# Interface edits in a minibinder against UPF0102 protein COA94_02740

Target, UPF0102 protein COA94_02740 from Rickettsiales: MKSFRLGIFAEYIAMLLYAVRFYGILHHRMKTYVGEVDLVIARGRQLVFVEVKARKNGICEGIVSSSQQNRITKAAELFISRNSRFAGYDVRFDLVVIEPYKWPVIIQNAW

Starting minibinder, 68 residues: MEKLTEKEVMKDALMLSHIPAPDGAEYAEVHYKDGSVKYFRVINDEYIEVPNPYEAGVPFLAPKEYYQ

Computed backbone of the complex, before any changes:
């Protein structure tokens, strides 16, 4: 329960963290043939793609691998191509790290 | 009504995304390779096709302009 449930629970915690900062929560668990994105959110003309990492034991170097960063970026490009209303938005990639019994960490512009 | 799994819904899809709704369930929006778009209500990981929820006025968790 803890590690599996923590991953699912972490995504909803991340939604709340951004919602209290007045972000609109657009999409959750976006899956594409080129990659996956945990959250897609927006505020003003900023479109943000979020990776949520639920960790139990520490933070390791390279939490989001270069290949995962690339797949998330490709998924974001596909999303924008299918949703032209976001053309011209500023695009941002964030990392949220959630660990049991610790304050969540939001790393903006993580890549 | 036919209940589908995520794998079945993703067949021939470019993109599947879930849209949280205030009632605790989610909607799904699927863009297929042929250019079509389908919408589903998602309950307990089961997908049931529904009419476009944006046209039905579902109060999602973001301003409407982001979805239209």
């Amino acid at each position: 329960m803890k590690s599996f449930r923590l991953g699912i629970f972490a995504e909803y915690i991340a939604m709340l963290l951004y919602a209290v900062r007045f972000y609109g929560i657009l999409h959750h668990r976006m899956k594409t043939y080129v990659g996956e994105v945990d959250l897609v959110i927006a505020r003003g003309r900023q479109l943000v793609f979020v990776e949520v990492k639920a960790r139990k034991n520490g933070i390791c170097e390279g939490i989001v691998s270069s290949s995962q960063q690339n797949r998330i970026t490709k998924a974001a490009e596909l999303f924008i191509s299918r949703n032209s209303r976001f053309a011209g938005y500023d695009v941002r990639f964030d990392l949220v790290v959630i660990e049991p019994y610790k304050w969540p960490v939001i790393i903006q512009n993580a890549w | 009504m036919e209940k589908l799994t995520e794998k079945e819904v993703m067949k021939d899809a470019l993109m599947l995304s879930h849209i949280p709704a205030p009632d605790g369930a989610e909607y799904a929006e699927v863009h297929y390779k042929d250019g079509s778009v389908k919408y589903f209500r998602v309950i307990n990981d089961e997908y049931i096709e529904v009419p476009n929820p944006y046209e039905a006025g579902v109060p999602f968790l973001a301003p409407k302009e982001y979805y239209q």

The site centres on target residues Gly24 to Tyr33, a mostly extended stretch. The binder's first strand pairs with it through backbone hydrogen bonds from Leu14, Leu16 and His18, with further contacts from the first helix and second strand. The binder's C-terminal loop lies over a patch formed by target Leu26, Ala42, Phe86 and Tyr89.

All structures and outcomes here are computed, and none is measured in an assay. Each mutant is made from the best design so far and compared with it.

## The paired strand and its neighbour

Mutant I19M is predicted to be affinity-enhancing. Methionine, on the binder's first strand, rests against target His27 as isoleucine does, and the adjacent binder His18 gains a hydrogen bond to target Arg29. The flexible, unbranched side chain may let the strand settle more comfortably. I19M is carried forward.

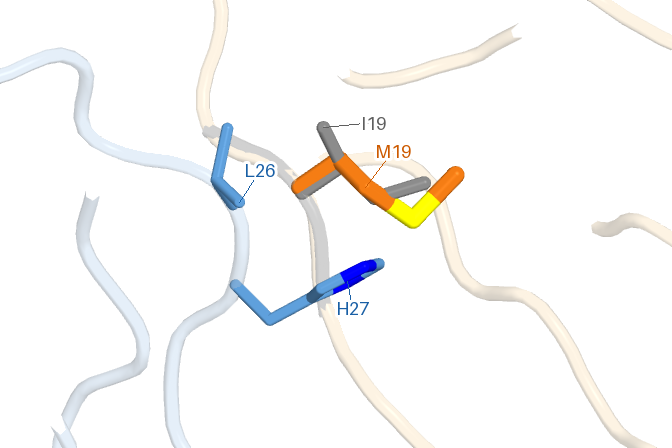
I19M beside target Leu26 and His27, with the old side chain in gray, the new one in orange and target residues in blue. Only one of the repeated predictions is pictured each time, with dashes for its possible hydrogen bonds; the text follows the consensus of the predictions, so the two can differ.

The modelled affinity conferred by E29Y falls far below that of the best design so far. On the binder's second strand, a glutamate that only grazes target His27 becomes a tyrosine lying against it, and binder Met15 and Tyr67 also gain contacts. These gains do not explain the decline.

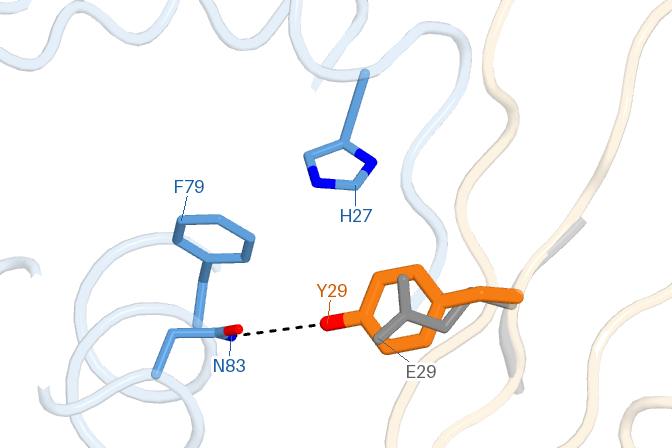
E29Y with target His27, Phe79 and Asn83.

By prediction, H18S probably lowers affinity for the target. Serine maintains backbone pairing, but loses the histidine's packing against target His28 and Arg29 and its side-chain hydrogen bonds. Binder Glu6, Ser17 and Glu26 each lose a polar contact too, suggesting that the imidazole ring organizes a wider network.

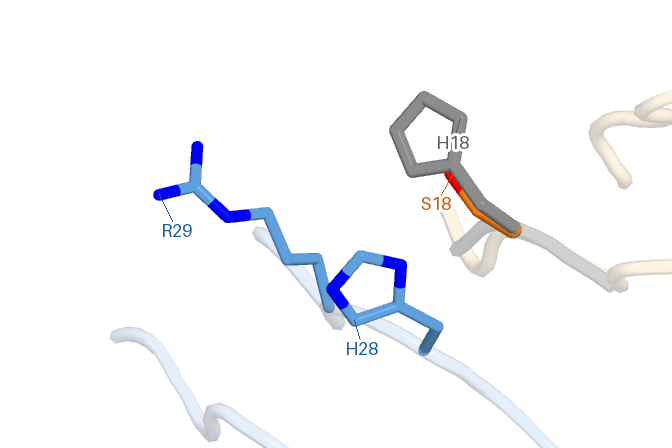
H18S with target His28 and Arg29.

## The C-terminal loop and accompanying strand positions

For L61P, computed affinity shows essentially no departure from the best design so far. Proline lacks an amide hydrogen, and this loop position gives up both its backbone hydrogen bond and its packing with target Ile25. Binder Pro20 also loses its packing against target Met15. These contacts appear dispensable, but the edit is not retained.

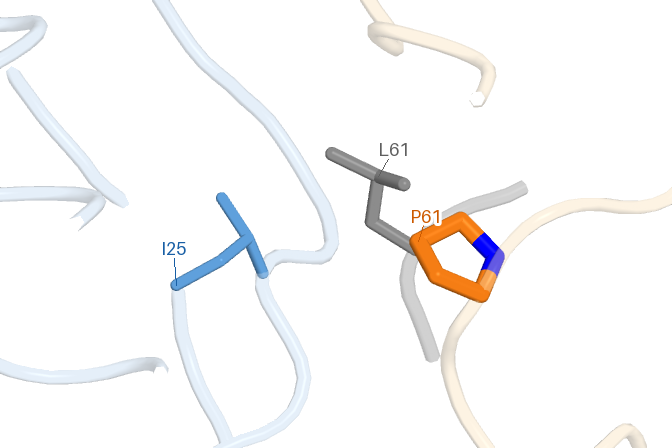
L61P with target Ile25.

The mutant combining M15V, L16E, Y66V and Y67Q is predicted to be strongly affinity-lowering. Beforehand, binder Met15 contacts target Met30, Thr32, Phe79 and Arg82, binder Leu16 pairs with target Lys31, and both loop tyrosines cover target Leu26. The mutant cannot be placed reliably on the target. Disturbing strand and loop together may be responsible, though no single edit can be blamed.

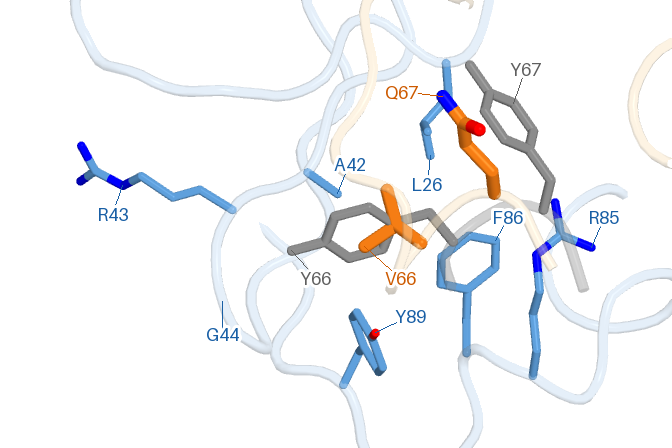
Y66V and Y67Q with target residues including Leu26, Ala42, Phe86 and Tyr89.

With E26T, D45Y, Y66L and Y67N, expected affinity trails that of the best design so far. Binder Thr26 lacks the glutamate's hydrogen bond to target His28, while binder position 45 stays out of contact. Binder Leu66 retains much of the tyrosine's packing but misses target Ala42 and Gly44, and binder Asn67 loses the bond to the target Ile25 backbone. The costs of these losses cannot be separated.

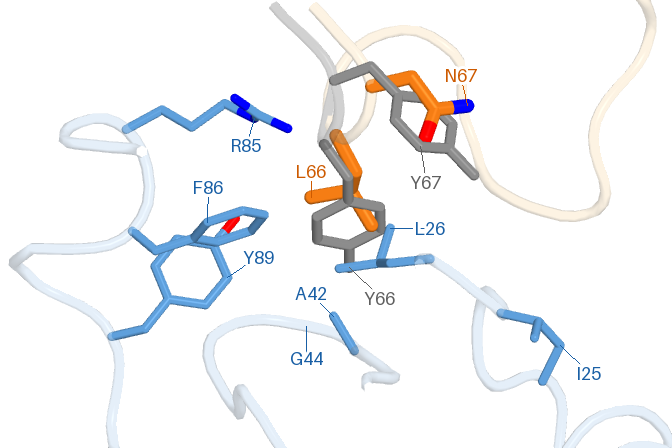
Y66L and Y67N with target residues including Ile25, Leu26, Gly44 and Phe86.

According to the prediction, Y66Q probably weakens binding. Binder Tyr66 nestles among target Leu26, Ala42, Phe86 and Tyr89 and hydrogen-bonds to the backbone of target Gly44. Glutamine keeps only the main-chain bond to target Arg85. A flexible polar side chain seems a poor match for this largely nonpolar pocket.

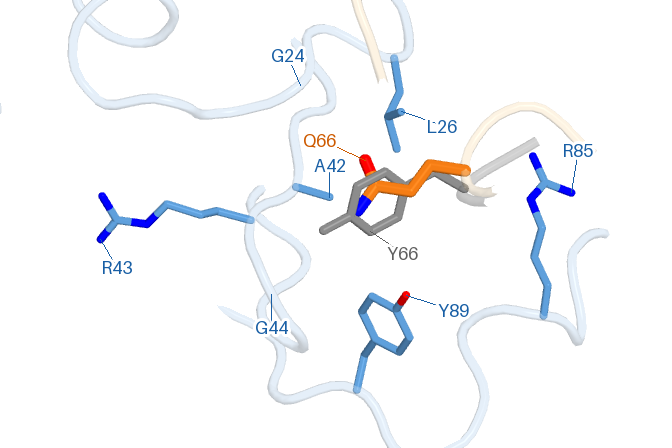
Y66Q with target residues including Leu26, Ala42, Gly44, Arg85 and Tyr89.

For S17N, E26R, Y67S and Q68I together, predicted affinity shows a steep decline from the best design so far. Binder Asn17 preserves packing but loses the hydrogen bond to target His27. Binder Arg26 loses the bond to target His28 and brings positive charge near target Arg29, which no longer forms its salt bridge with binder Glu6. In the binder's loop, Ser67 loses contact, and position 68 remains peripheral. Charge repulsion is a plausible contributor, although it is not isolated.

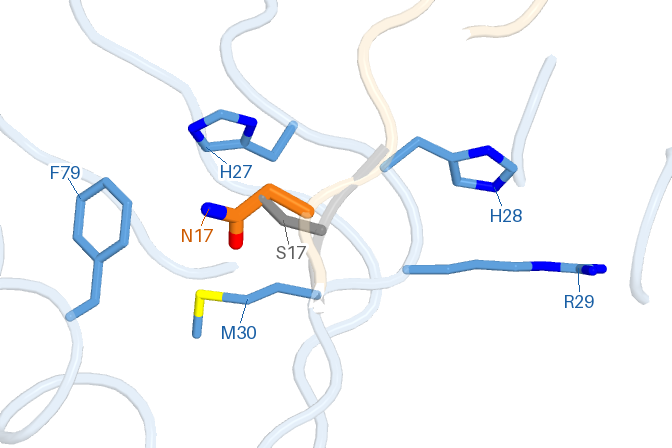
S17N with target His27, His28, Arg29, Met30 and Phe79.

Mutant Y66A is computed to be affinity-lowering. Alanine only skims the pocket that tyrosine fills and cannot reach target Gly44. Binder Leu61 also loses its backbone bond to target Ile25. A new salt bridge between binder Glu26 and target Arg29 apparently fails to compensate for the missing ring.

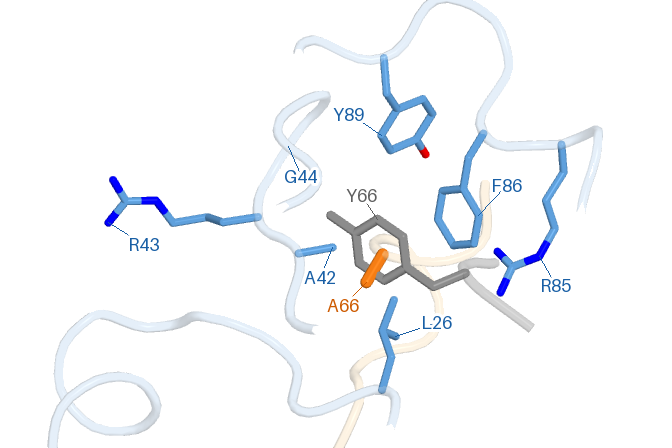
Y66A with target residues including Leu26, Ala42, Phe86 and Tyr89.

The predicted affinity conferred by H18Y trails that of the best design so far. Tyrosine keeps the backbone pairing with target His28 and still leans on target Arg29, but makes none of the histidine's side-chain hydrogen bonds. Binder Glu6 and Glu26 again lose contacts. Since both serine and tyrosine fall short, the position probably depends on histidine's particular shape and bonding geometry.

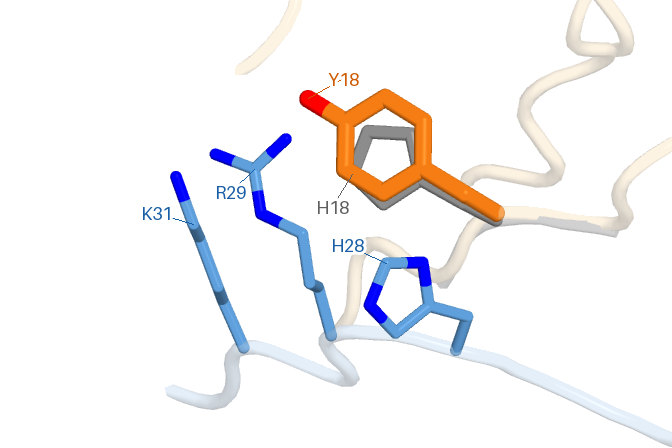
H18Y with target His28, Arg29 and Lys31.

As modelled, the combination of Y54N, L61V, Y66S and Y67A probably lowers affinity sharply. Binder Tyr54 has only a glancing contact with target His27 to lose, whereas the other three positions hold the loop against target Ile25, Leu26 and the pocket. No dependable bound arrangement emerges for the mutant, perhaps because so much loop surface is removed at once.

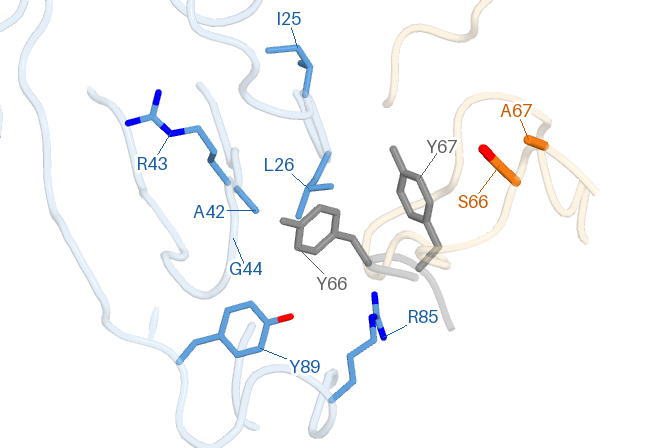
Y66S and Y67A, with the mutant laid onto the earlier design's pose, near target Ile25, Leu26, Ala42 and Tyr89.

For L16M, H18Y, Y66H and Y67L, the affinity prediction is a large decline from the best design so far. Binder Met16 keeps the backbone bond to target Lys31, while binder Tyr18 repeats the losses seen with H18Y alone. Binder His66 occupies the pocket and bonds to target Tyr89, but lacks the contacts with target Phe86 and Gly44. Binder Leu67 makes little contact. H18Y is unfavorable by itself, and the loop edits may add to its cost.

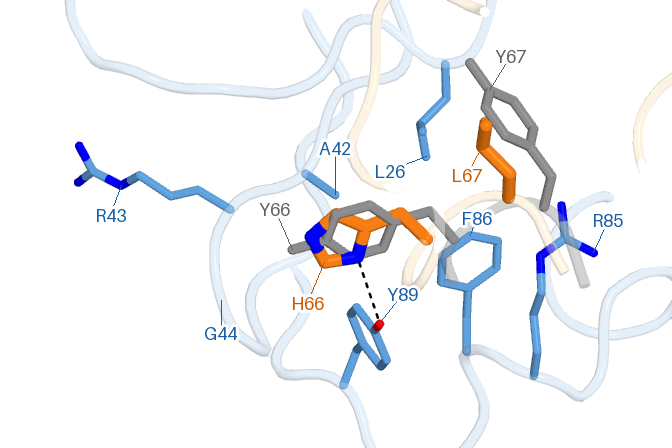
Y66H and Y67L with target residues including Leu26, Ala42, Arg85 and Tyr89.

Mutant E65Y is predicted to be affinity-lowering. The original glutamate scarcely meets target Arg85, whereas the new tyrosine takes over the pocket. Binder Tyr66 gives up target Ala42 and Gly44 and bonds to the target Leu26 backbone, and binder Leu61 loses its bond to target Ile25. The competing ring seems to shift the loop into a less favorable register.

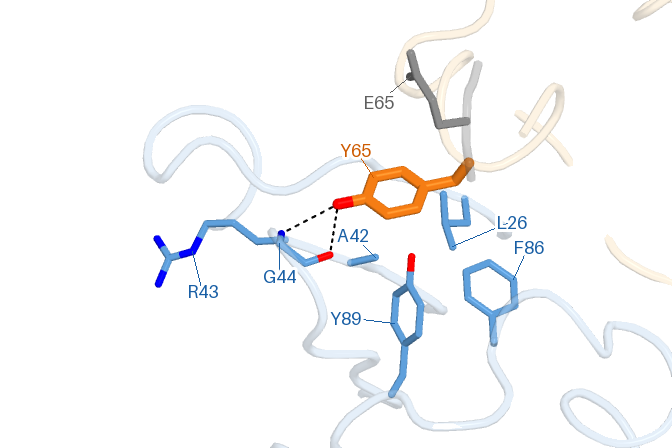
E65Y with target residues including Leu26, Ala42, Gly44, Phe86 and Tyr89.

With P22F, V37I, F60L and Y67L, computed affinity exceeds that of the best design so far. Binder positions 22 and 60 have no persistent target contact before or after, and Ile37 on the third strand just brushes target Arg82. Binder Leu67 surrenders the tyrosine's contacts with target Ile25 and Leu26. Meanwhile, binder Ala62 moves from target Gly24 onto Leu26, binder Pro63 settles against target Gly24, and binder Leu61 loses its backbone bond. This reseating of the loop may underlie the gain, but no individual edit can be credited. All four are carried forward with I19M.

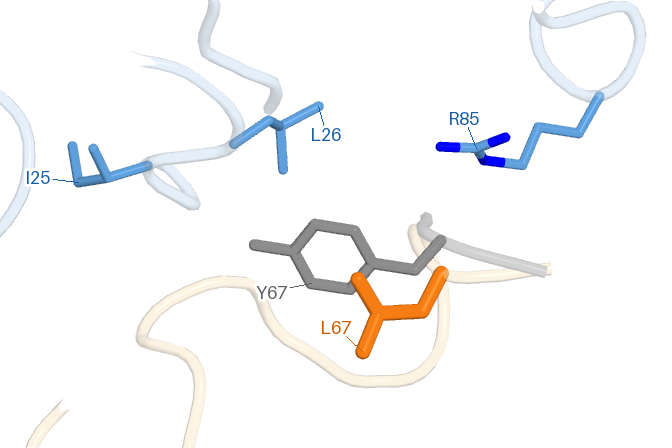
Y67L with target Ile25, Leu26 and Arg85.

## Helix, loop and strand contacts along target Gly24 to Lys31

By prediction, E6Y probably reduces affinity for the target. Glu6, in the binder's first helix, forms salt bridges with target Arg29 and Lys31, whereas tyrosine keeps only the packing against Lys31. Binder His18 and Glu26 each lose a hydrogen bond as well. This basic patch appears to prefer a negatively charged partner.

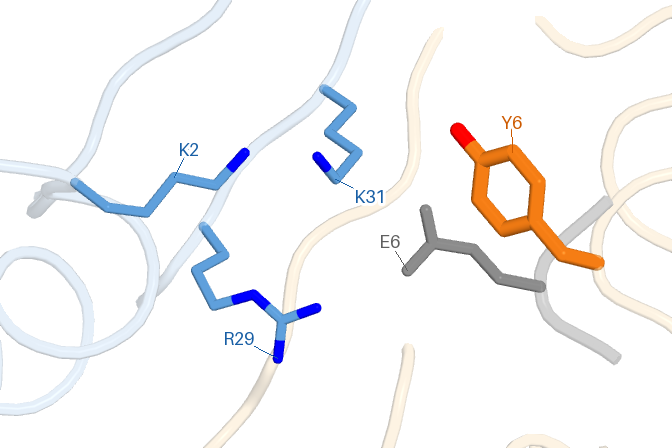
E6Y with target Lys2, Arg29 and Lys31.

For P63V, modelled affinity shows a large drop from the best design so far. Proline sits against target Gly24, which valine hardly reaches, and target Arg29 loses a salt bridge to binder Glu6 and a hydrogen bond to binder His18. The local change is small for such an effect, so proline's rigidity may also help to shape the loop.

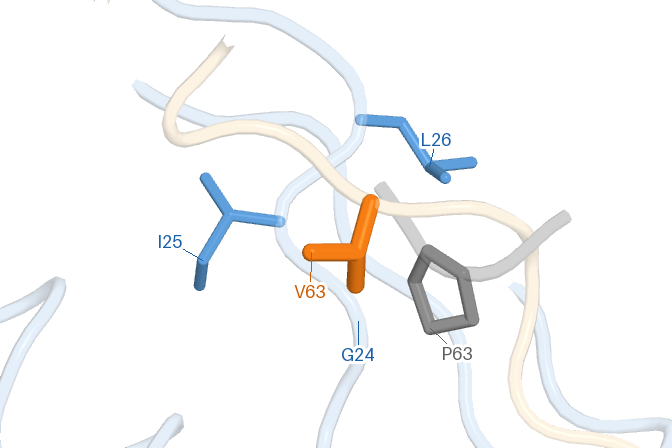
P63V with target Gly24, Ile25 and Leu26.

Mutant P20S is predicted to be affinity-enhancing. Pro20, on the binder's first strand, has only marginal contacts with target Met15, Ile25, Leu26 and His28, whereas serine forms a hydrogen bond to that histidine. This bond, perhaps helped by a backbone better suited to a strand, seems to outweigh the loss of binder Met15 packing against target Met30 and of one bond from binder His18 to target Arg29. P20S is carried forward.

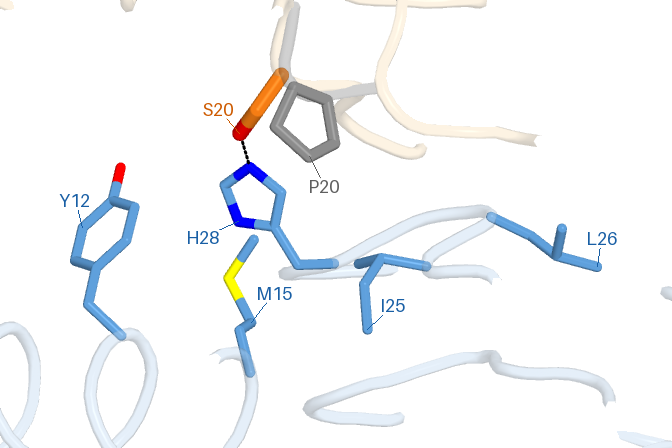
P20S with target Tyr12, Met15, Ile25, Leu26 and His28.

## The whole interface

The best design overall carries I19M, P20S, P22F, V37I, F60L and Y67L. It is predicted to bind far better than the starting design, and its interface is modelled with confidence.

Final sequence: MEKLTEKEVMKDALMLSHMSAFDGAEYAEVHYKDGSIKYFRVINDEYIEVPNPYEAGVPLLAPKEYLQ

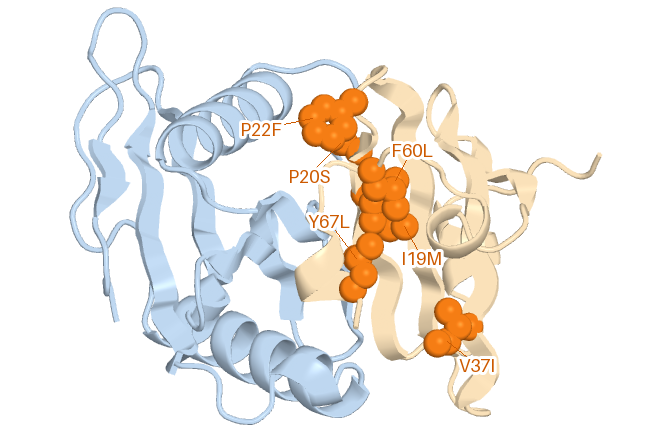
The final complex, with the target in pale blue, the binder in pale orange and side chains that differ from the start as orange spheres.

The predictions favor a binder that engages both the target's strand and the neighbouring pocket. Binder Leu14, Leu16 and His18 supply backbone pairing, while hydrophobic Met15 reaches target Leu78 and Phe79. Histidine is preferred to serine or tyrosine at binder position 18, methionine to isoleucine at 19, and a small hydrogen-bonding serine to proline at 20. An acidic side chain at binder position 6 complements target Arg29 and Lys31. Binder Glu26 bonds to target His28, although it is replaced only alongside other edits.

In the binder's loop, the predictions favor proline at 63 and tyrosine at 66, whose ring fills the pocket while its hydroxyl reaches target Gly44. Binder Tyr67 is replaceable in at least one combination. Edits to avoid are smaller side chains at 66, a competing tyrosine at 65, tyrosine at binder position 29 and, more tentatively, positive charge near target Arg29.